Student: The target is a PadR family transcriptional regulator: MNLSKDLMAASSTPIVLGVIAEGETYGYEIVKRVEELSGGILTWTDGMMYPLLHRLEKQGYLVARWRLADSGRKRKYYAITDLGKQAILEQRQQWRVINNALNTLWNNPYDFQPA

The starting binder is this nanobody: EVQLVESGGGLVQPGGSLRLSCAASGFSIVFYAMSWVRQAPGKGLEWIGRIGLLETTYYNPSLKSLVTISRDNSKNTLYLQMNSLRAEDTATYYCARHSDFPPRSFLGTTRGFDYWGQGTTVTVSS

Predicted starting complex, target first:
């Protein structure tokens, strides 16, 4: 199953912010965590993920630090900022509104039957 | 001023249960990852668990079945529920606020805390 383009575009920000809110991390770990959370359905590419990370960093929701890995390669680690913390809490509330509305409709399939 | 005040410690019999509280002031607990840490007499610090910004909890695997971390956002208070207490659970228990989110791969660290409570002592003895 693939999410529609519109649903992926709407959900990618809260997903990435949520993953980074679990702890400072870098791109490979983000892709793995997203795949894990989705049961293997969301298989993000670098070409999809890094533009989003760049935009969130530019908006002030993330801060990046370069670190040397044990292999000697540099990796860009991301941490959530105070502004990013506010953003993910707002996103959670907005998605709760949508989720509650949809669950009401889907959990009562016969509410609109004539008496 | 940031403050963390633990309470609810005391003497409890083996097999008993206890709930510790950590009242936070000077900041909103919803914006920070928070941990419980303990120190048995003459021992080093032992991380118990963490509750994150989105209320996801992580636990020391050796304590996972014995403890539950929760918070009450309206009271700005963190809780540690402990069950089936044993003599080796005798310790001073601290709550602590993370200054940065630690790397996800380093759950269990006792580093990266910018504020600590004074601690509350739990003694498990018959």
């Amino acid at each position: 199953m693939n999410l529609s383009k519109d649903l992926m575009a709407a959900s990618s920000t809260p997903i990435v912010l949520g993953v980074i809110a679990e702890g400072e991390t870098y791109g490979y770990e983000i892709v793995k965590r997203v795949e894990e959370l989705s049961g293997g359905i969301l298989t993000w590419t670098d070409g999809m993920m890094y533009p989003l990370l760049h935009r969130l960093e530019k908006q002030g929701y993330l801060v990046a630090r370069w670190r040397l890995a044990d292999s000697g390669r540099k990796r860009k680690y991301y941490a959530i900022t105070d502004l990013g913390k506010q953003a993910i809490l707002e996103q959670r509330q907005q998605w709760r509104v949508i989720n509650n509305a949809l669950n009401t409709l889907w959990n009562n399939p016969y509410d609109f039957q004539p008496a | 001023e940031v403050q963390l005040v633990e309470s609810g410690g005391g003497l409890v019999q083996p097999g008993g249960s206890l709930r510790l509280s950590c009242a936070a002031s000077g900041f909103s607990i919803v914006f920070y990852a928070m941990s419980w840490v303990r120190q048995a007499p003459g021992k080093g610090l032992e991380w118990i668990g963490r509750i994150g910004l989105l209320e996801t909890t992580y636990y020391n695997p050796s304590l996972k079945s014995l403890v539950t971390i929760s918070r009450d956002n309206s009271k700005n208070t963190l809780y540690l529920q402990m069950n089936s207490l044993r003599a080796e659970d005798t310790a001073t228990y601290y709550c602590a606020r993370h200054s940065d989110f630690p790397p996800r791969s380093f759950l269990g660290t006792t580093r990266g805390f910018d504020y600590w409570g004074q601690g509350t002592t739990v003694t498990v003895s018959s």

Tutor: Every structure and binding effect here is computed by a predictive model, not measured.

Student: Does mutating the binder's Phe31 to Trp and Arg50 to His give the target a stronger partner?

Tutor: No, a weaker one is predicted. Phe31 lies against target Lys85, Gln86 and Leu89, while Arg50 hydrogen-bonds to the target's Glu22 backbone. The variant cannot be placed reliably, so its contacts are unknown.

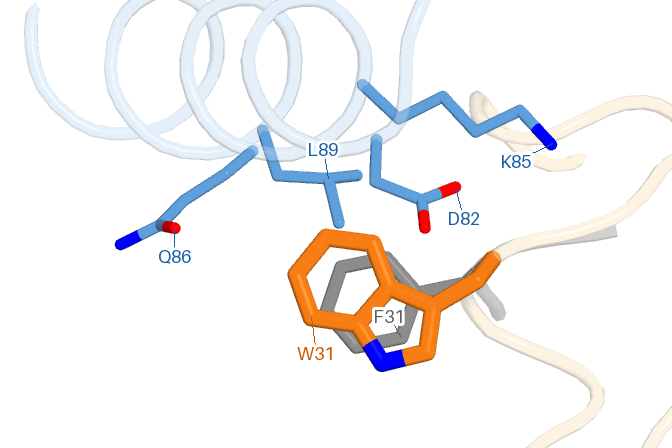
Phe31 to Trp near target Lys85, Gln86 and Leu89, with the old side chain gray, the new one orange and target residues blue. Dashes in these pictures mark polar contacts in a single prediction; the description keeps to bonds found in a majority of the models.

Student: Any binding penalty from Tyr58 to Met with Arg104 to Glu?

Tutor: Yes, a predicted penalty. Target Glu22 has a hydrogen bond from Tyr58 and a salt bridge from Arg104. The new arrangement is uncertain, but methionine lacks the hydroxyl and glutamate might repel that acid.

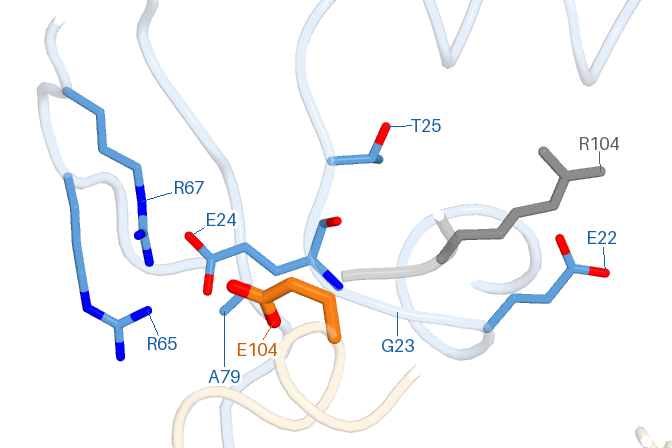
Arg104 to Glu, overlaid on the earlier pose, near target Glu22 and Glu24.

Student: Do Tyr32 to Trp and Phe101 to Met make the association less stable?

Tutor: No, modelled stability is about the same. Position 32 loses a glancing contact with target Lys85, and Met101 only grazes target Glu24 and Ile80, the latter being phenylalanine's packing partner. The starting design remains the incumbent.

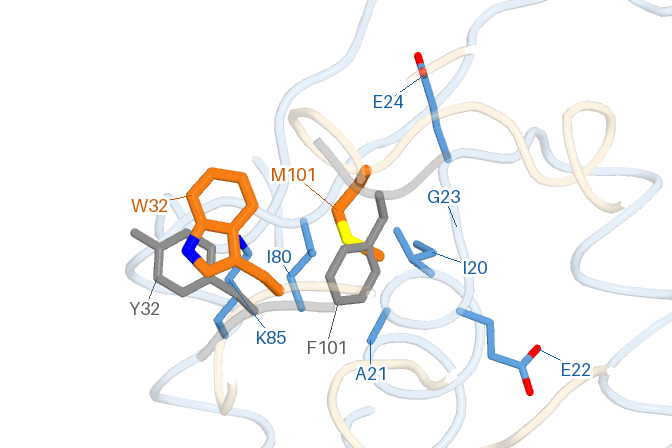
Phe101 to Met and Tyr32 to Trp near target Glu24, Ile80 and Lys85.

Student: Do Phe31 to Trp, Tyr58 to Arg and Asp100 to Trp damage binding?

Tutor: They do; predicted binding suffers, and no dependable structure emerges. Phe31 and Tyr58 have steady target contacts to lose, unlike Asp100. Both Trp31 variants fare worse, hinting at excess bulk, though neither isolates it.

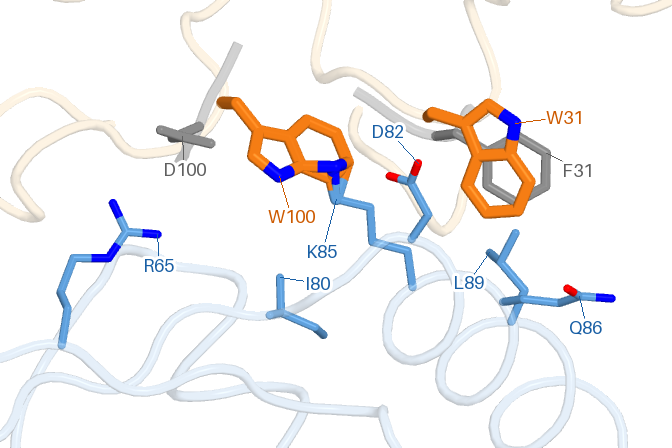
Phe31 to Trp and Asp100 to Trp near target Asp82, Lys85 and Leu89.

Student: How would you classify Phe31 to Tyr, Tyr32 to Trp and Leu53 to Gln: enhancing, neutral or detrimental?

Tutor: Detrimental to computed affinity. All three original residues touch target Lys85, Tyr32 only faintly. More polar groups may suit that lysine's hydrocarbon stem poorly, but the variant's placement is unresolved.

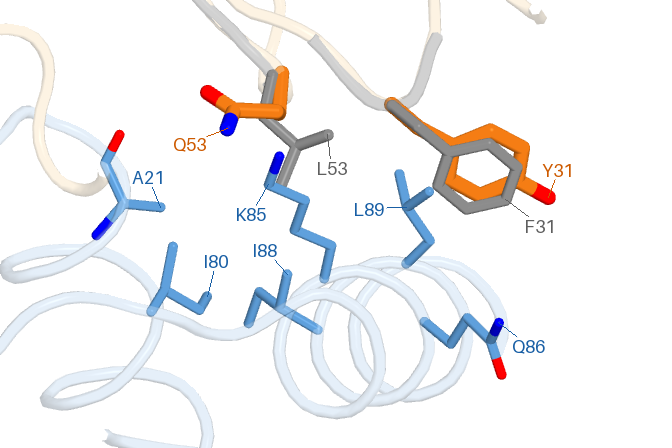
Phe31 to Tyr and Leu53 to Gln, overlaid on the earlier pose, near target Lys85 and Leu89.

Student: If the binder carried Val30 to Lys and Leu53 to Met, would binding get stronger?

Tutor: Yes, it is expected to, and this becomes the incumbent. Lys30 loosens valine's contact with target Leu89, but Met53 reaches target Ala21 and Leu89 besides Lys85. Its longer, flexible chain plausibly fits this nonpolar patch better, although the mutations' contributions are not separated.

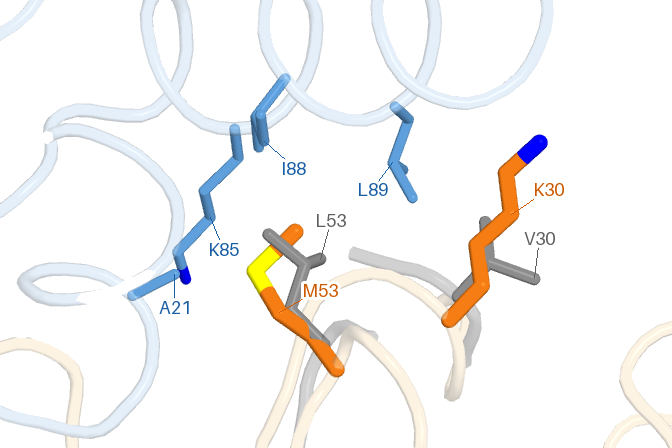
Leu53 to Met and Val30 to Lys near target Ala21, Lys85 and Leu89.

Student: Do Leu54 to Tyr and Phe101 to Arg make a stronger partner than the incumbent?

Tutor: No, a far weaker one in the prediction, with no trustworthy placement. Leu54 rests against target Ile88 and Arg92, and Phe101 now against target Ala79. A bulky ring and a new charge may disrupt that packing.

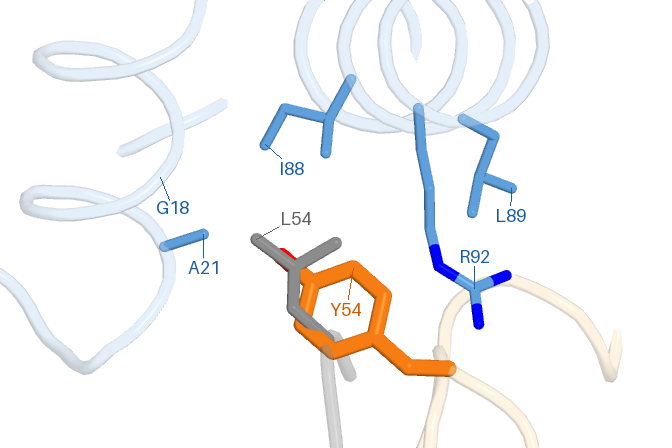
Leu54 to Tyr near target Ile88 and Arg92.

Student: Any penalty from Met53 to Gln with Phe101 to Ile?

Tutor: Yes, a large computed one. The new contacts are unclear, but glutamine puts a polar amide where methionine meets target Ala21 and Leu89, and branched isoleucine may fit target Ala79 differently from a flat ring.

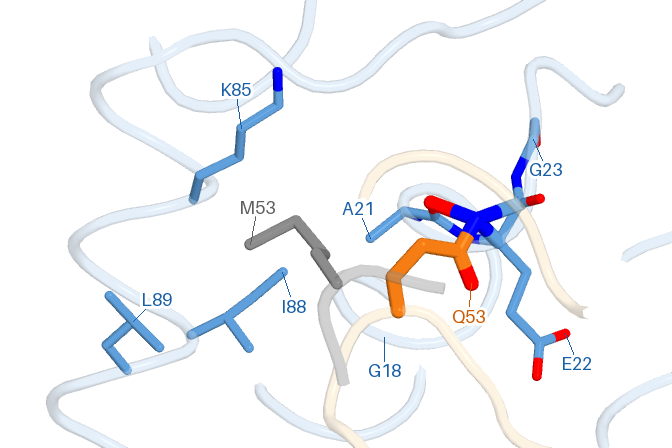
Met53 to Gln near target Ala21, Lys85 and Leu89.

Student: Do Phe31 to Leu and Asp100 to Trp destabilize the association?

Tutor: Yes, the modelled complex is much less stable and its geometry uncertain. In the incumbent, Phe31 leans on target Lys85 while Asp100 forms a salt bridge to it. Tryptophan cannot supply that charge, which may explain part of the loss.

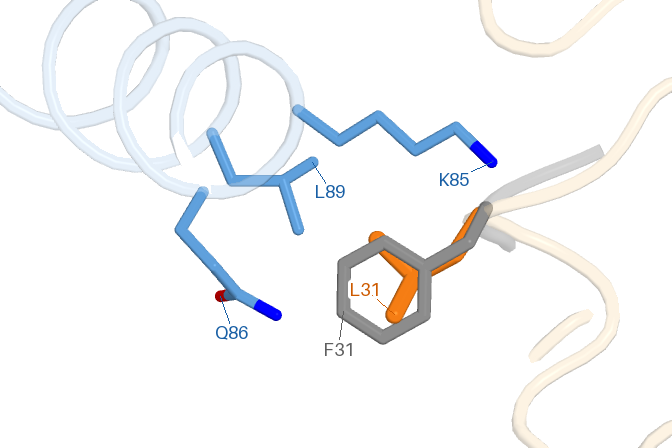
Phe31 to Leu near target Lys85, Gln86 and Leu89.

Student: Is binding damaged by Leu54 to Ala and Tyr58 to Leu?

Tutor: It is; predicted binding suffers badly. No reliable structure shows why, but alanine is probably too short for target Ile88 and Arg92, and leucine cannot reproduce tyrosine's hydrogen bonds to target Glu22 and Arg33.

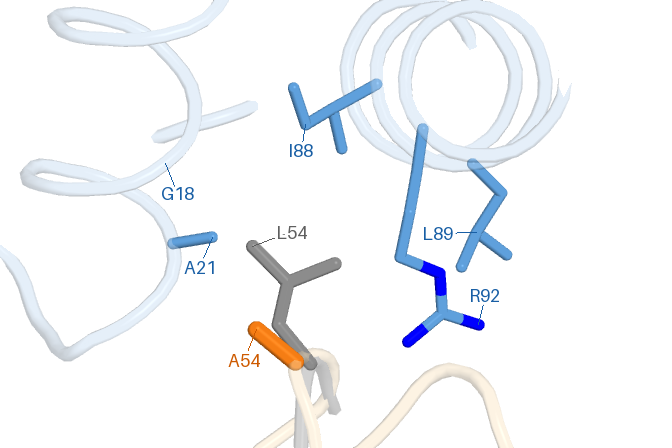
Leu54 to Ala, overlaid on the earlier pose, near target Ile88 and Arg92.

Student: Are Glu55 to Asp, Tyr58 to Arg and Phe101 to Pro together enhancing, neutral or detrimental?

Tutor: Enhancing, by prediction, so all three carry forward. Asp55 forms a salt bridge with target Arg92, which the longer glutamate only brushes. Pro101 touches target Glu24 as well as Ala79. These gains may outweigh the losses: Arg58 has no steady partner, and binder Pro102 and Arg104 give up backbone bonds to target Glu24 while gaining contacts with neighbouring Gly23.

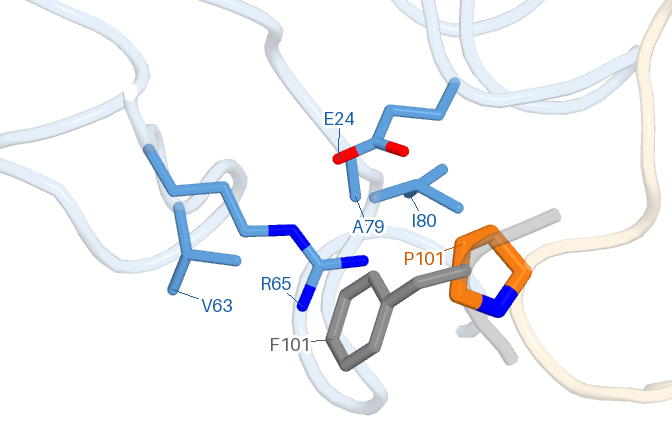
Phe101 to Pro near target Glu24 and Ala79.

Student: Would Pro101 to Phe with Pro102 to Ala strengthen binding?

Tutor: Yes, modelled binding strengthens, making this the incumbent. Phe101 now covers target Val63, Arg65 and Ala79, with a backbone hydrogen bond to target Arg67. Ala102 and Arg104 both pair with the backbone of target Glu24. Removing two rigid prolines may let the loop settle, since phenylalanine makes narrower contact in earlier designs.

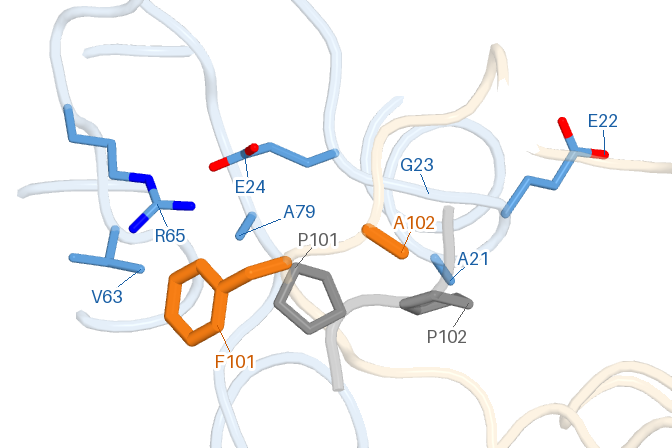
Pro101 to Phe and Pro102 to Ala near target Glu24, Val63, Arg65 and Ala79.

Student: Do Arg50 to Glu and Ala102 to Ser give a stronger partner?

Tutor: No, an equivalent one is predicted, and the incumbent stays. Position 50 loses only a faint contact with target Glu22, which binder Leu107 now meets. Ser102 keeps the bond to target Glu24, as expected for a backbone interaction.

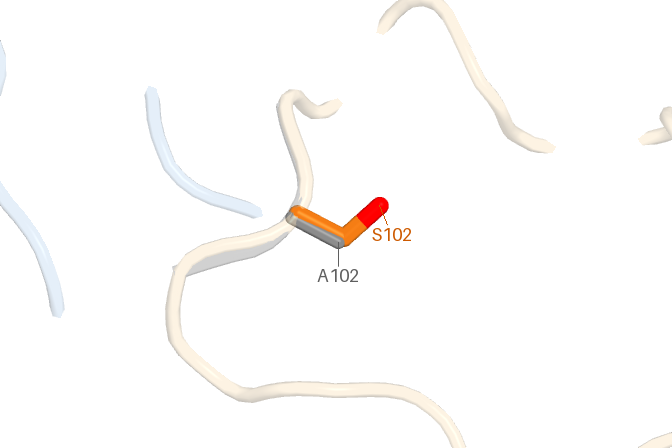
Ala102 to Ser, with no target residue close enough to draw.

Student: Any penalty from Tyr32 to Phe and Leu54 to Lys?

Tutor: Yes, a large predicted one, though contacts change little. Phe32 still skims target Lys85. Lys54 still lies against target Ile88 and Arg92 but loses the backbone hydrogen bond to the latter. A positive charge beside a hydrophobic residue and an arginine is plausibly costly.

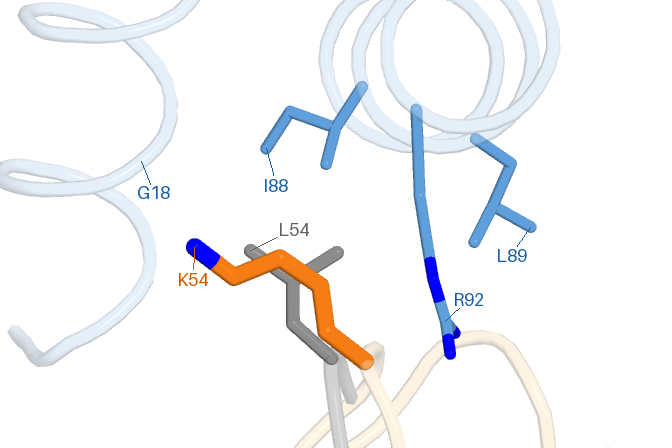
Leu54 to Lys near target Ile88 and Arg92.

Student: Do Phe101 to Tyr and Arg104 to Met make the association less stable?

Tutor: No, computed stability is similar, so the incumbent stands. Tyr101 keeps phenylalanine's contacts, and Met104 keeps the backbone bond to target Glu24. Losing the salt bridge to target Glu22 may be offset by relieving repulsion from target Arg33.

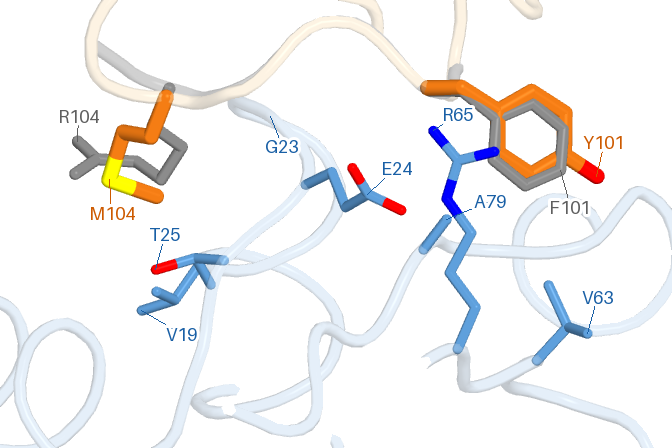
Arg104 to Met and Phe101 to Tyr near target Glu24, Thr25, Val63 and Arg65.

Student: Do Tyr32 to Val and Asp55 to Ala damage binding?

Tutor: They do; predicted binding suffers. Position 32 keeps its marginal contact with target Lys85, whereas Ala55 loses the salt bridge to target Arg92, making that the likelier cause.

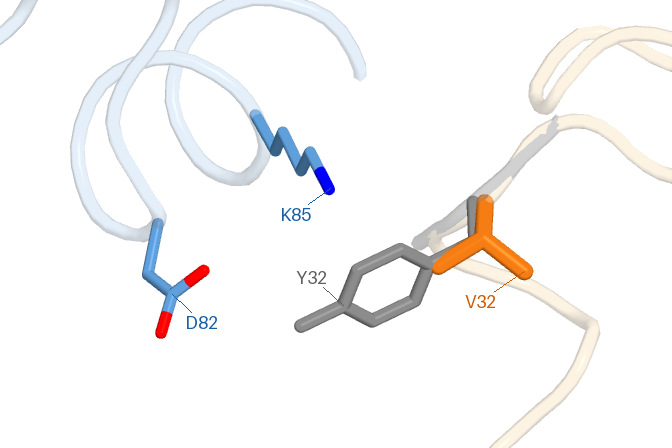
Tyr32 to Val near target Asp82 and Lys85.

Student: How would you classify Phe31 to Leu, Met53 to Tyr and Phe101 to Leu?

Tutor: Detrimental to modelled affinity. Leu31 and Tyr53 keep target Lys85 and find other neighbours, but both lose target Leu89. Leu101 only grazes the surface the ring covers. Binder Asp55 also loses its salt bridge and Arg104 its backbone bond, so no single mutation can be blamed.

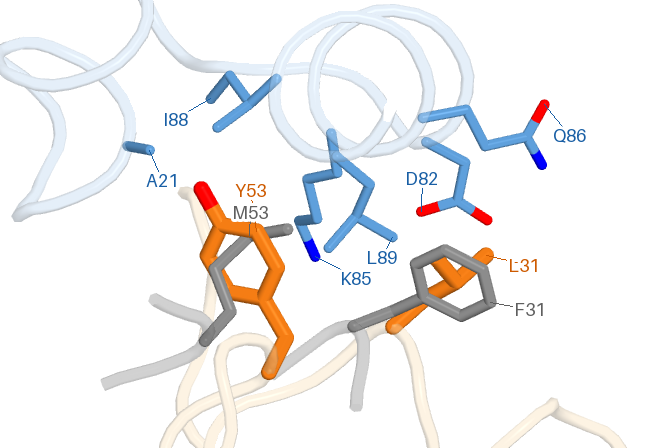
Met53 to Tyr and Phe31 to Leu near target Ala21, Lys85 and Leu89.

Student: Which design is best overall?

Tutor: The one carrying Val30 to Lys, Leu53 to Met, Glu55 to Asp, Tyr58 to Arg and Pro102 to Ala. It is predicted to bind far better than the start, with a confidently modelled interface: EVQLVESGGGLVQPGGSLRLSCAASGFSIKFYAMSWVRQAPGKGLEWIGRIGMLDTTRYNPSLKSLVTISRDNSKNTLYLQMNSLRAEDTATYYCARHSDFAPRSFLGTTRGFDYWGQGTTVTVSS

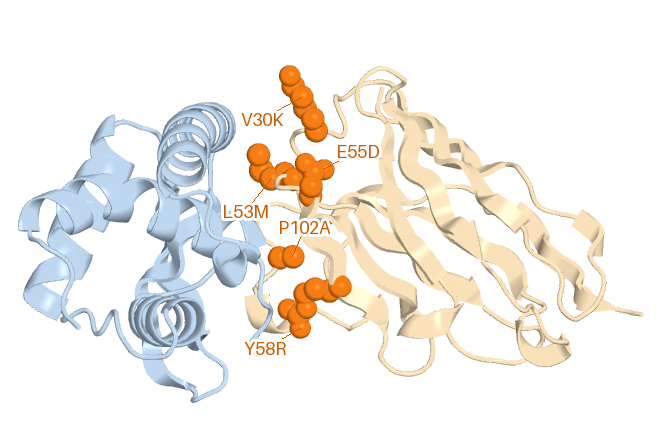
The final complex, with the target pale blue, the binder pale orange and side chains that differ from the start as orange spheres.

Student: What does this target want from a binder?

Tutor: The predictions favor hydrophobic Phe31, Met53 and Leu54 against the target helix bearing Lys85, Ile88 and Leu89, with acidic Asp55 and Asp100 pairing with target Arg92 and Lys85, respectively. In the final loop, they favor phenylalanine or tyrosine at 101 against the target's strands, and alanine or serine at 102 for backbone pairing with target Glu24. Binder position 104 accepts arginine or methionine.

They disfavor tiny, bulky or positive residues at binder position 54, glutamine at 53, replacing Phe31, and removing either acid. Because every variant combines mutations, each preference remains an inference.